A patch of protein surface that mixes greasy side chains, charges and exposed backbone poses three chemical problems at once. A binder has to cover the nonpolar atoms, complement the charges and compensate polar groups for the water they lose. The target here, a bacterial BolA family transcriptional regulator, presents such a patch, and the binder is a 73-residue minibinder.

Target sequence: MIRIPDLIDLVKAQIPDAEVNAMDKTGVSDHFIIHVVSKEFEGKNVMERHRLVQGCLNDAMKDGRIHAAEIKTDVPA

Starting binder: SIEEDVEGIRVKLSYRDGELLIYLARNGDPIPILTARVERSELEEIIREALYDVGELSEEAIDEVIRIFLENN

Structure prediction before any mutation:
Amino acid sequence: MIRIPDLIDLVKAQIPDAEVNAMDKTGVSDHFIIHVVSKEFEGKNVMERHRLVQGCLNDAMKDGRIHAAEIKTDVPA
Amino acid sequence: SIEEDVEGIRVKLSYRDGELLIYLARNGDPIPILTARVERSELEEIIREALYDVGELSEEAIDEVIRIFLENN
């Protein structure tokens, strides 16, 4: 089971400038809503942005630390 | 929105007010694939790419889901 700070660390390990806001949707640490804001998303379409974040979480999803993640991405204002 | 069983996987697609939602369910456990704002002109391409990335659906199954979705929207 993964905790919010660990999930944030996974994203920032590959997207160091990311601002990450994560919420445990179910309250049992298996389904998260994750909002990632980064300049790395500039010039990328929605699928390219999604793939970047999913790549950060891929190992944790495969080994069961994350069961489900709803990913939202934005570029900084 | 549609829900289709393809190759033993339930696929749910919804497009409302510019927001696309894609979920997969196996054994009743919904797994979000994509939640994003998408222009209607890009819907088919984005849905196809998202379903392809799942890696568990054949191209024929993906084509069928998209066809049904567009016919109902």
């Amino acid at each position: 089971m993964i905790r919010i700070p660990d999930l944030i660390d996974l994203v920032k390990a590959q997207i160091p400038d990311a601002e990450v806001n994560a919420m445990d949707k179910t309250g049992v640490s298996d389904h998260f809503i994750i909002h990632v804001v980064s300049k790395e998303f500039e010039g990328k379409n929605v699928m390219e942005r999604h793939r970047l974040v999913q790549g950060c979480l891929n190992d944790a999803m495969k080994d069961g630390r994350i069961h489900a993640a709803e990913i939202k991405t934005d570029v900084p204002a | 929105s549609i829900e289709e069983d393809v190759e033993g996987i339930r696929v749910k697609l919804s497009y409302r007010d510019g927001e696309l939602l894609i979920y997969l369910a196996r054994n009743g456990d919904p797994i979000p694939i994509l939640t994003a704002r998408v222009e209607r002109s890009e819907l088919e391409e984005i849905i196809r790419e998202a379903l392809y990335d799942v890696g568990e659906l054949s191209e024929e199954a993906i084509d069928e889901v998209i066809r049904i979705f567009l016919e109902n929207n």

On the target, helices contribute Val46, Met47, His50, Arg51, Gln54 and Met61, a strand contributes Ala68 through Lys72, and loops add Asn45 and His67. The starting binder meets this surface with its fourth strand and first helix. All structures and binding outcomes here come from computation, with no experimental measurement behind them. Each variant makes replacements in the template, meaning the best binder so far, and is compared with it.

The first variant combines L34D and I46L and is predicted to diminish binding. In the template, Leu34 on the fourth strand rests against the target's Met47 and His50, while Ile46 on the helix covers the target's Val46 and Met47. The variant cannot be placed reliably. Burying a carboxylate where leucine sat is a plausible cost, although the two replacements are not separated.

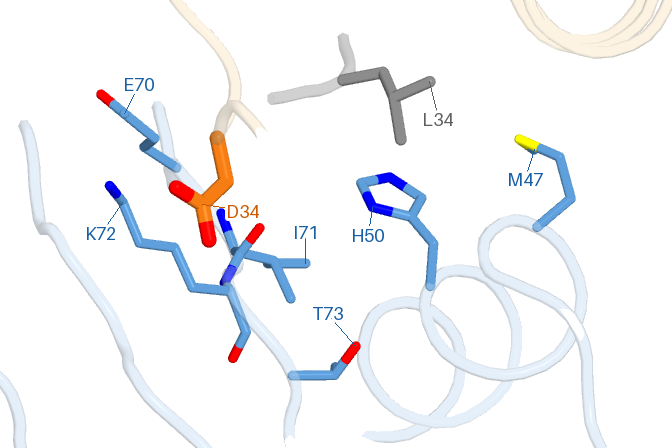
L34D, with the variant laid onto the earlier pose, shows the old side chain in gray, the new one in orange and target residues, including Met47 and His50, in blue. Throughout, dashed lines are the polar contacts of just the one model drawn; some don't hold up in repeat predictions, and the text doesn't count them.

E19W, D29T and D53V together are expected to hurt. The binder's Asp29 hydrogen-bonds to target His67, Asp53 forms a salt bridge with target Arg51, and Glu19 on the third strand grazes target Lys72. With all three carboxylates removed, no dependable binding arrangement emerges, perhaps because those polar pairings help orient the binder.

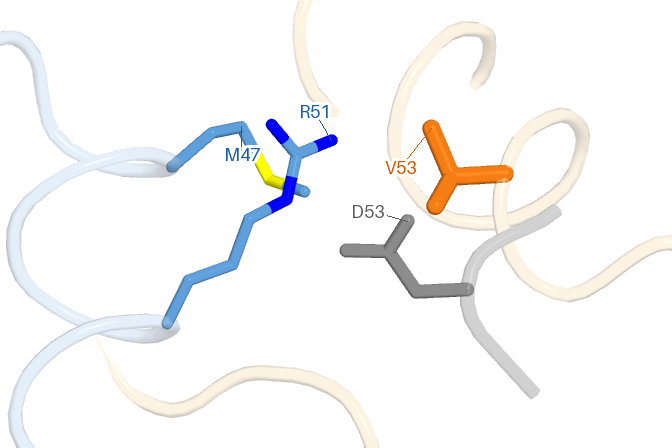
D53V is shown with target Met47 and Arg51.

P32N alone is predicted to boost binding greatly. Pro32, on the fourth strand, lies against the target's His31, Ala68 and Glu70, whereas Asn32 leans on target His50 and hydrogen-bonds to it. The binder shifts, bringing its Pro30 onto target His67 and Ala68 and its Ile33 onto target Glu70. In exchange, Ile33 gives up a backbone hydrogen bond to target His50, and Leu34 leaves target Met47. Proline restricts the backbone and lacks an amide hydrogen, so asparagine may both free the strand and supply a polar partner. This variant becomes the template.

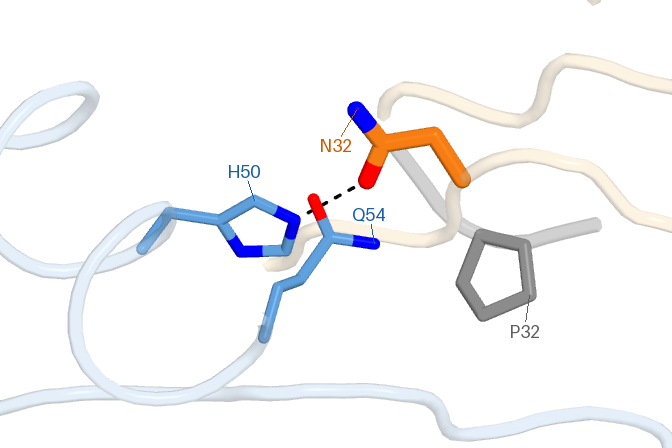
P32N is shown with target His50 and Gln54, with the old binder laid onto the new pose.

Combining D29S, T35V and D53W gives a large predicted loss. Ser29 only brushes target His67, against which Asp29 rested. Val35 preserves what Thr35 did, touching target Glu70 and sharing a backbone hydrogen bond with target Ile71. Trp53 lies against target Met47 and Arg51 but cannot make the aspartate's salt bridge, which suggests that extra nonpolar surface is a poor substitute for that charge pair.

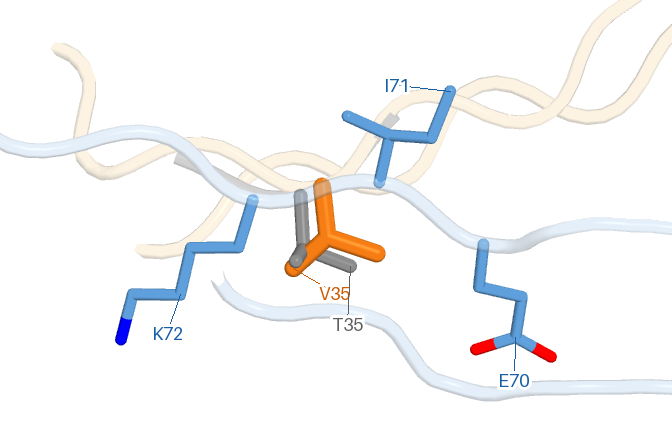
T35V is shown with target Glu70, Ile71 and Lys72.

D29S by itself leaves predicted binding about unchanged. The serine has no lasting contact with the target, so the contact between binder Asp29 and target His67 appears dispensable. The preceding loss therefore more likely involves T35V or D53W. The template keeps Asp29.

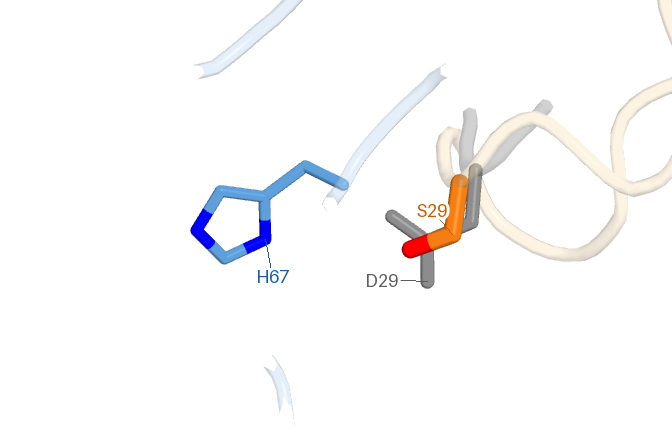
D29S is shown with target His67.

A36M is expected to hurt badly. Ala36, on the fourth strand, sits against target Val46, and with methionine there the complex has no well-defined arrangement. The likely reason is steric: a space that suits a methyl group may not admit a long side chain, however hydrophobic.

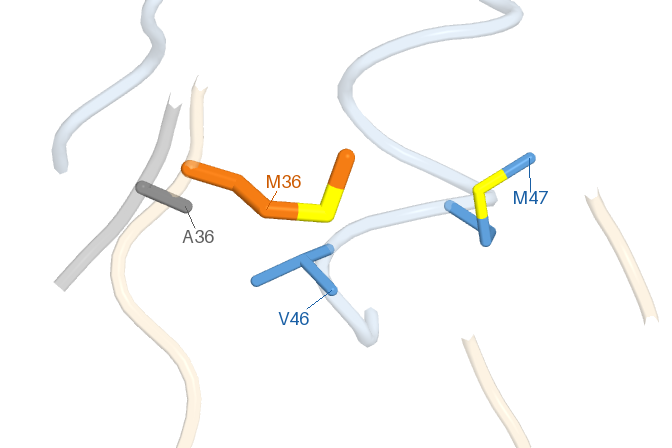
A36M is shown with target Val46 and Met47.

The variant carrying D29S, L34Y and I46Y is predicted to diminish binding sharply. In the template, Leu34 touches target Val46 and His50, and Ile46 touches target Met47. The variant finds no reliable placement. Since D29S alone is neutral, suspicion falls on one or both tyrosines, whose rigid rings and hydroxyl groups may fit poorly between the binder and the target helix.

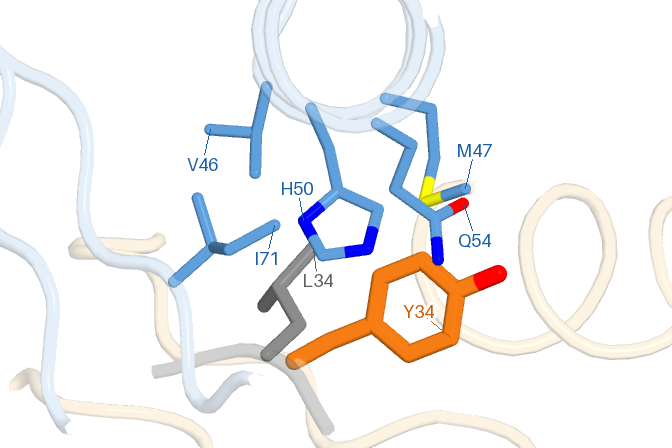
L34Y, with the variant laid onto the earlier pose, is shown near target Val46, Met47 and His50.

Pairing L34R with D53E brings a predicted loss. The binder adopts a different pose, in which Arg34 leaves the leucine's site on the target helix, touches target His31 and forms a salt bridge with target Glu70. Glu53 pairs with target Lys25 instead of Arg51. Each new charge also meets a like one, Arg34 near target Lys25 and Glu53 near target Glu70, so repulsion and lost packing may outweigh the new bridges.

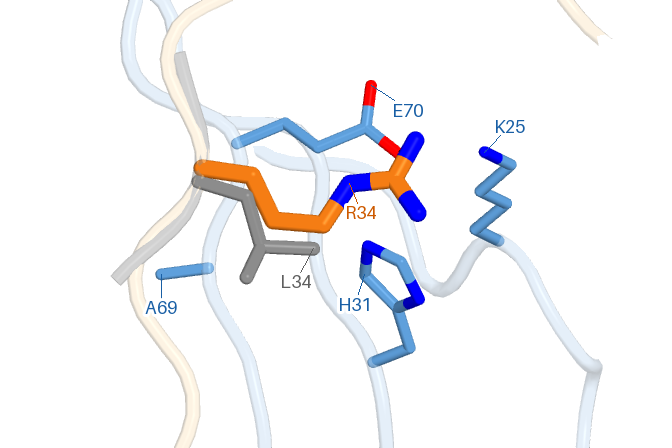
L34R is shown with target Lys25, His31, Ala69 and Glu70, with the old binder laid onto the new pose.

P30N with T35Y is expected to hurt considerably. Where Pro30 rested on target His67 and Ala68, Asn30 hydrogen-bonds to the target backbone at Met61, Ile66 and His67, and binder Ile31 gains backbone bonds to target His67 and Ala69. However, Tyr35 loses the backbone bond to target Ile71, binder Glu19 loses its salt bridge to target Lys72, and Asn32 no longer leans on target His50. New bonds at one end of the strand apparently fail to pay for loosening the other.

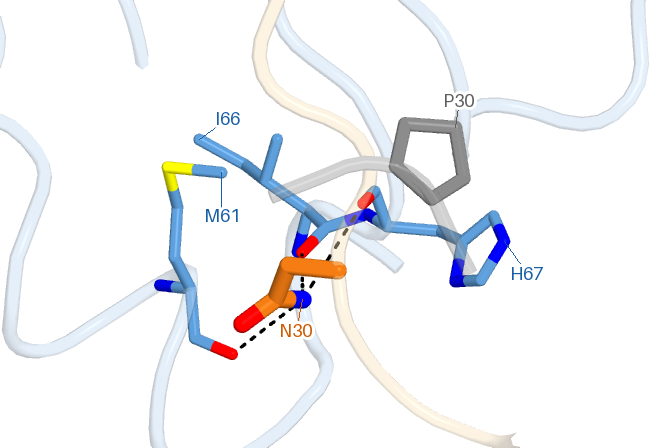
P30N is shown with target Met61, Ile66 and His67, with the old binder laid onto the new pose.

N32S, A50W and D53Y together produce a large predicted loss. Three template interactions are at stake: Asn32 with target His50, Ala50 with target Met47, and Asp53 with target Arg51. Serine may be too short and tryptophan too bulky, and tyrosine lacks the charge. Without a trustworthy model of this complex, the blame cannot be divided.

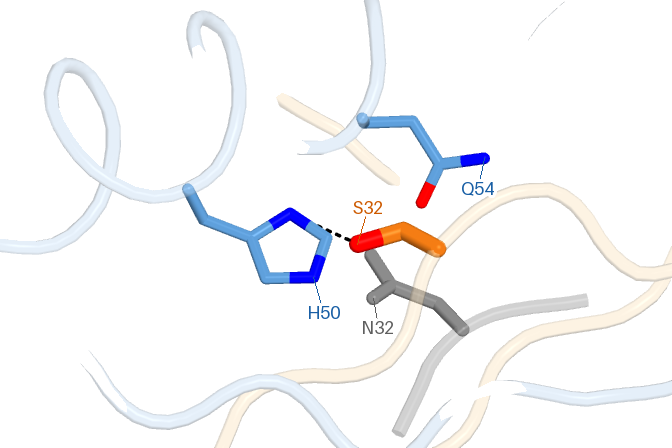
N32S is shown with target His50 and Gln54.

I33L plus V38W is predicted to diminish binding greatly. Binder Ile33 touches target Glu70 and pairs its backbone with target Ile71, while Val38, in a loop, just reaches target Val46. The variant has no convincing docked position. Leucine favors strands less than beta-branched isoleucine does, and tryptophan may crowd the edge of the site, so either could contribute.

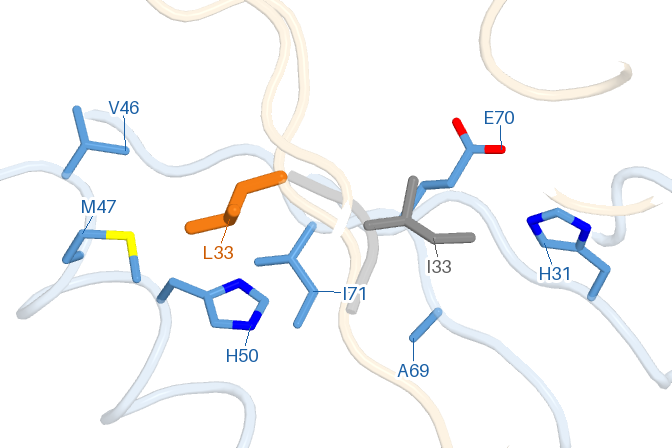
I33L is shown among target residues including His50, Ala69, Glu70 and Ile71.

With P30L, E45S and E49S, predicted binding stays about level. The pose changes, and Leu30 skims target Val46, away from the proline's partners. On the binder helix, Ser49 gives up the glutamate's contact with target Met47 and its salt bridge to Arg51, while position 45 has no steady partner before or after. The contacts do not explain why this costs so little, and the template is retained.

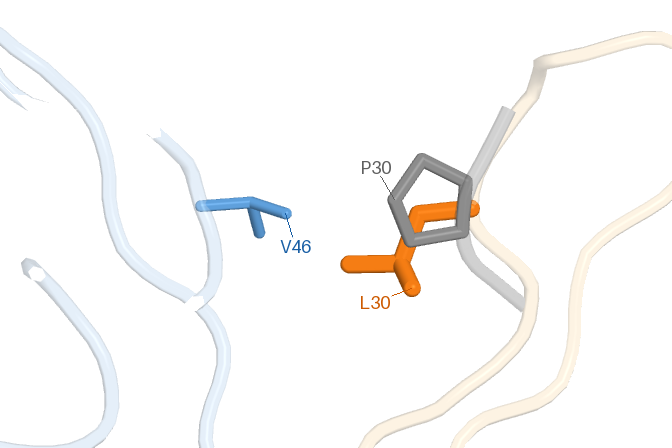
P30L is shown with target Val46, with the old binder laid onto the new pose.

L21Y and A50I together are expected to help. On the third strand, Tyr21 just reaches target Glu70, where Leu21 made no steady contact. Ile50 rests on target Met47 as alanine did, and binder Asn32 stops leaning on target His50. The gain could reflect the tyrosine's reach or fuller coverage of the methionine, but neither is tested alone. Both replacements enter the template.

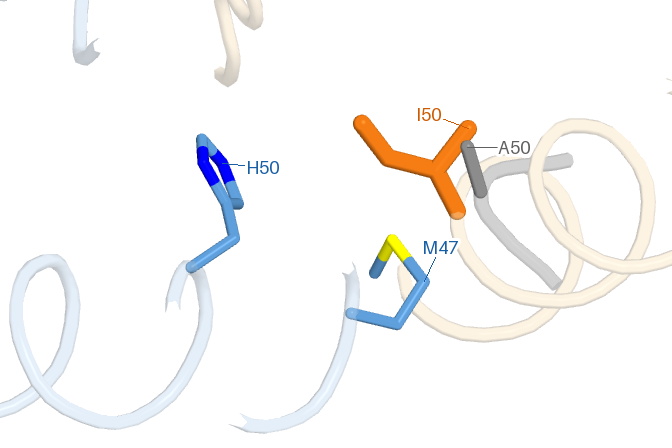
A50I is shown with target Met47 and His50.

The combination of D17N, P30Q and I47V gives a steep predicted loss. Binder positions 17, in a loop, and 47, in the helix, make no lasting target contact in either form. Gln30 keeps the proline's contact with target Ala68, exchanges target His67 for Met61 and hydrogen-bonds to the backbone of target Ala69. These contacts offer no clear reason for the loss.

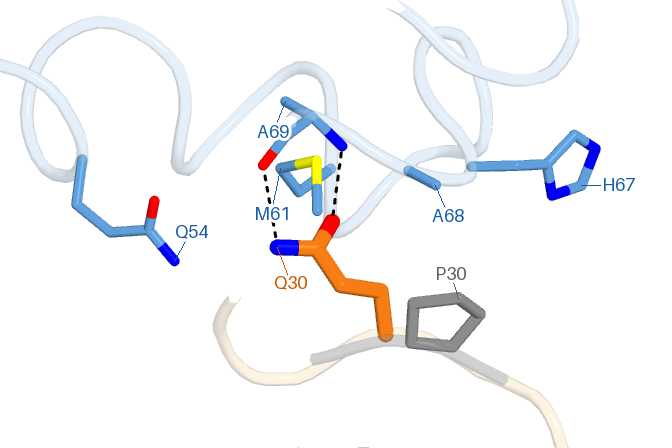
P30Q is shown with target Gln54, Met61, His67, Ala68 and Ala69.

P30Q and I47V without D17N are also expected to hurt greatly, so the loss does not require the loop replacement. Gln30 again lies by target Met61 and Ala68 and bonds to the backbone of Ala69. Val47 stays out of the interface, though a shorter side chain might weaken the binder's own packing. Either replacement could still be responsible.

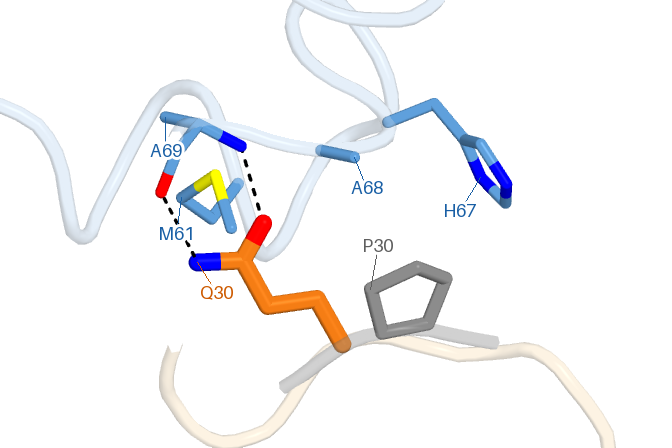
P30Q is shown with target Met61, His67, Ala68 and Ala69.

V38I with I50W is predicted to diminish binding severely. In the template, Val38 is marginal to target Val46, whereas Ile50 sits directly on target Met47. As with the earlier variant containing Trp50, no reliable complex results. An oversized indole is a reasonable inference, although tryptophan comes with other replacements both times.

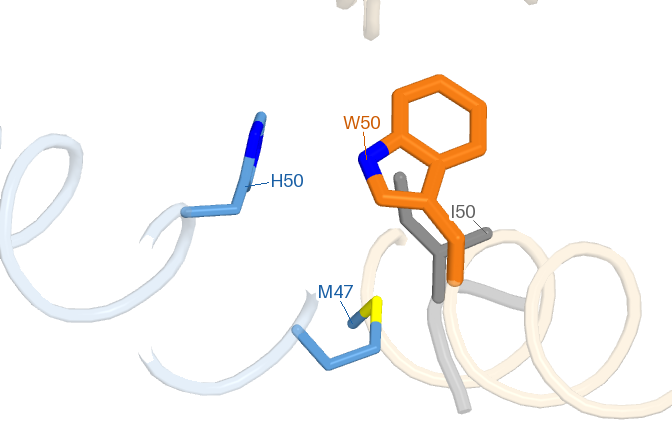
I50W is shown with target Met47 and His50.

E4K, P30Q and I50A together yield a predicted gain. Gln30 touches target Met61, Ala68 and Ala69 and bonds to the Ala69 backbone, and this time it also hydrogen-bonds to target Gln54. Binder Asn32 bonds to Gln54 too, and Leu34 regains target Met47, while Ile33 loses contact with target Ala69. Ala50 still touches target Met47, and position 4, on the first strand, has no steady target contact. Glutamine at 30 is thus acceptable in this setting. Its earlier losses may stem from I47V, or the smaller Ala50 may let the amides settle around Gln54. All three replacements are carried forward.

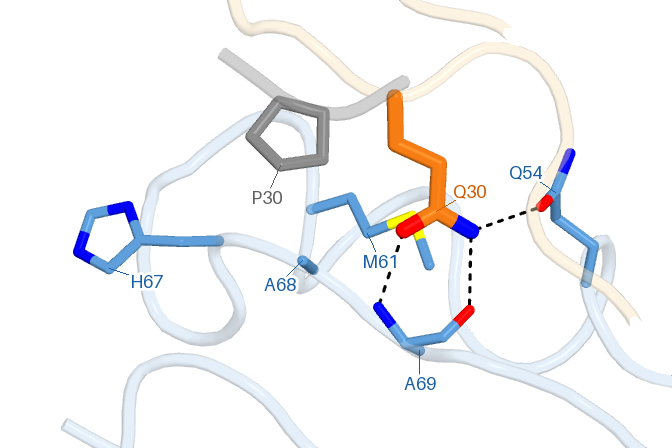
P30Q is shown with target Gln54, Met61, His67, Ala68 and Ala69.

Y15W makes no appreciable difference to predicted binding. Neither aromatic side chain at this position on the binder's second strand holds a contact with the target, which fits the neutral result. The template keeps Tyr15.

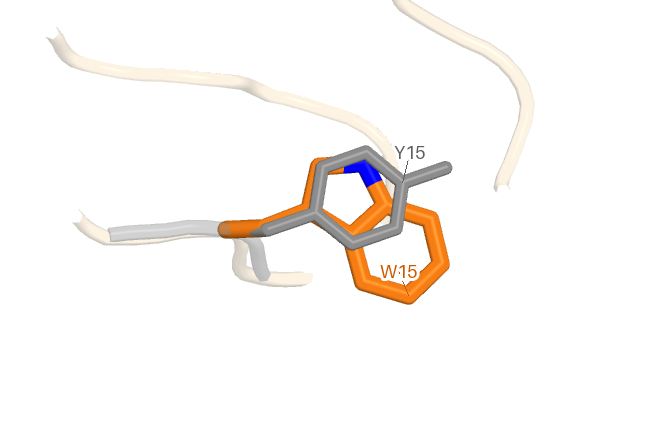
Y15W is shown with no target residue close enough to be drawn.

L34K is expected to hurt severely. Leu34 lies against target Met47 and His50, and with lysine in its place the binder has no dependable position. This single replacement probably shows the cost of putting a charge in a sheltered nonpolar contact, and it agrees with the losses of the variants containing Asp34 and Arg34.

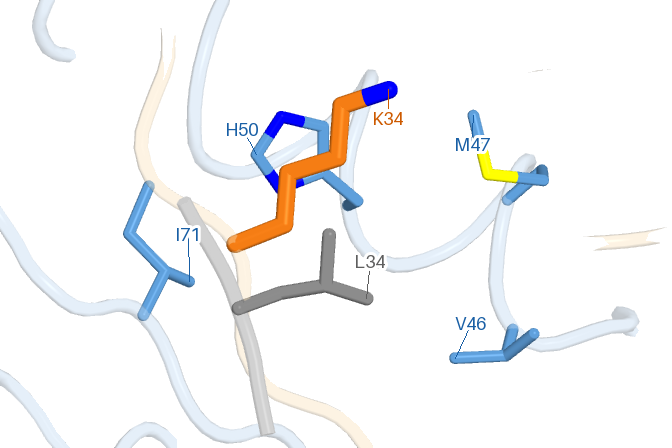
L34K is shown with target Val46, Met47, His50 and Ile71.

The best design overall is the template produced by E4K, P30Q and I50A. Because position 50 has returned to alanine, it differs from the start by E4K, L21Y, P30Q and P32N. It is predicted to bind far better than the starting binder, and its interface is modelled with confidence.

Final binder: SIEKDVEGIRVKLSYRDGELYIYLARNGDQINILTARVERSELEEIIREALYDVGELSEEAIDEVIRIFLENN

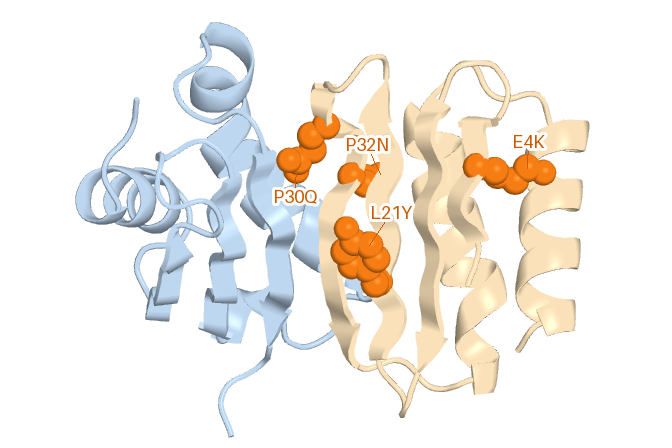
The whole final complex is shown with the target in pale blue, the binder in pale orange and the side chains that differ from the start as orange spheres.

The predictions favor a binder that lays a strand along the target's strand, with beta-branched Ile33 and Thr35 touching target Glu70 and pairing their backbones with target Ile71. Beside them they favor amide side chains. Asn32, the clearest single improvement, bonds to target His50 and Gln54, and Gln30 reaches target Gln54 and the Ala69 backbone, although it features in a gain in only one combination.

Over target Val46 and Met47, the preference is for modestly sized aliphatic residues: leucine at binder position 34, alanine at 36, isoleucine at 46, and alanine or isoleucine at 50. Around this core, binder Glu49 and Asp53 pair with target Arg51, Glu19 pairs with target Lys72, and Tyr21 rests on target Glu70. The predictions argue against proline at 32, charge at 34 and a long side chain at 36. Less directly, because the evidence comes from combined replacements, they also discourage giving up Asp53 or placing large aromatic rings at binder positions 34, 35, 38, 46 and 50.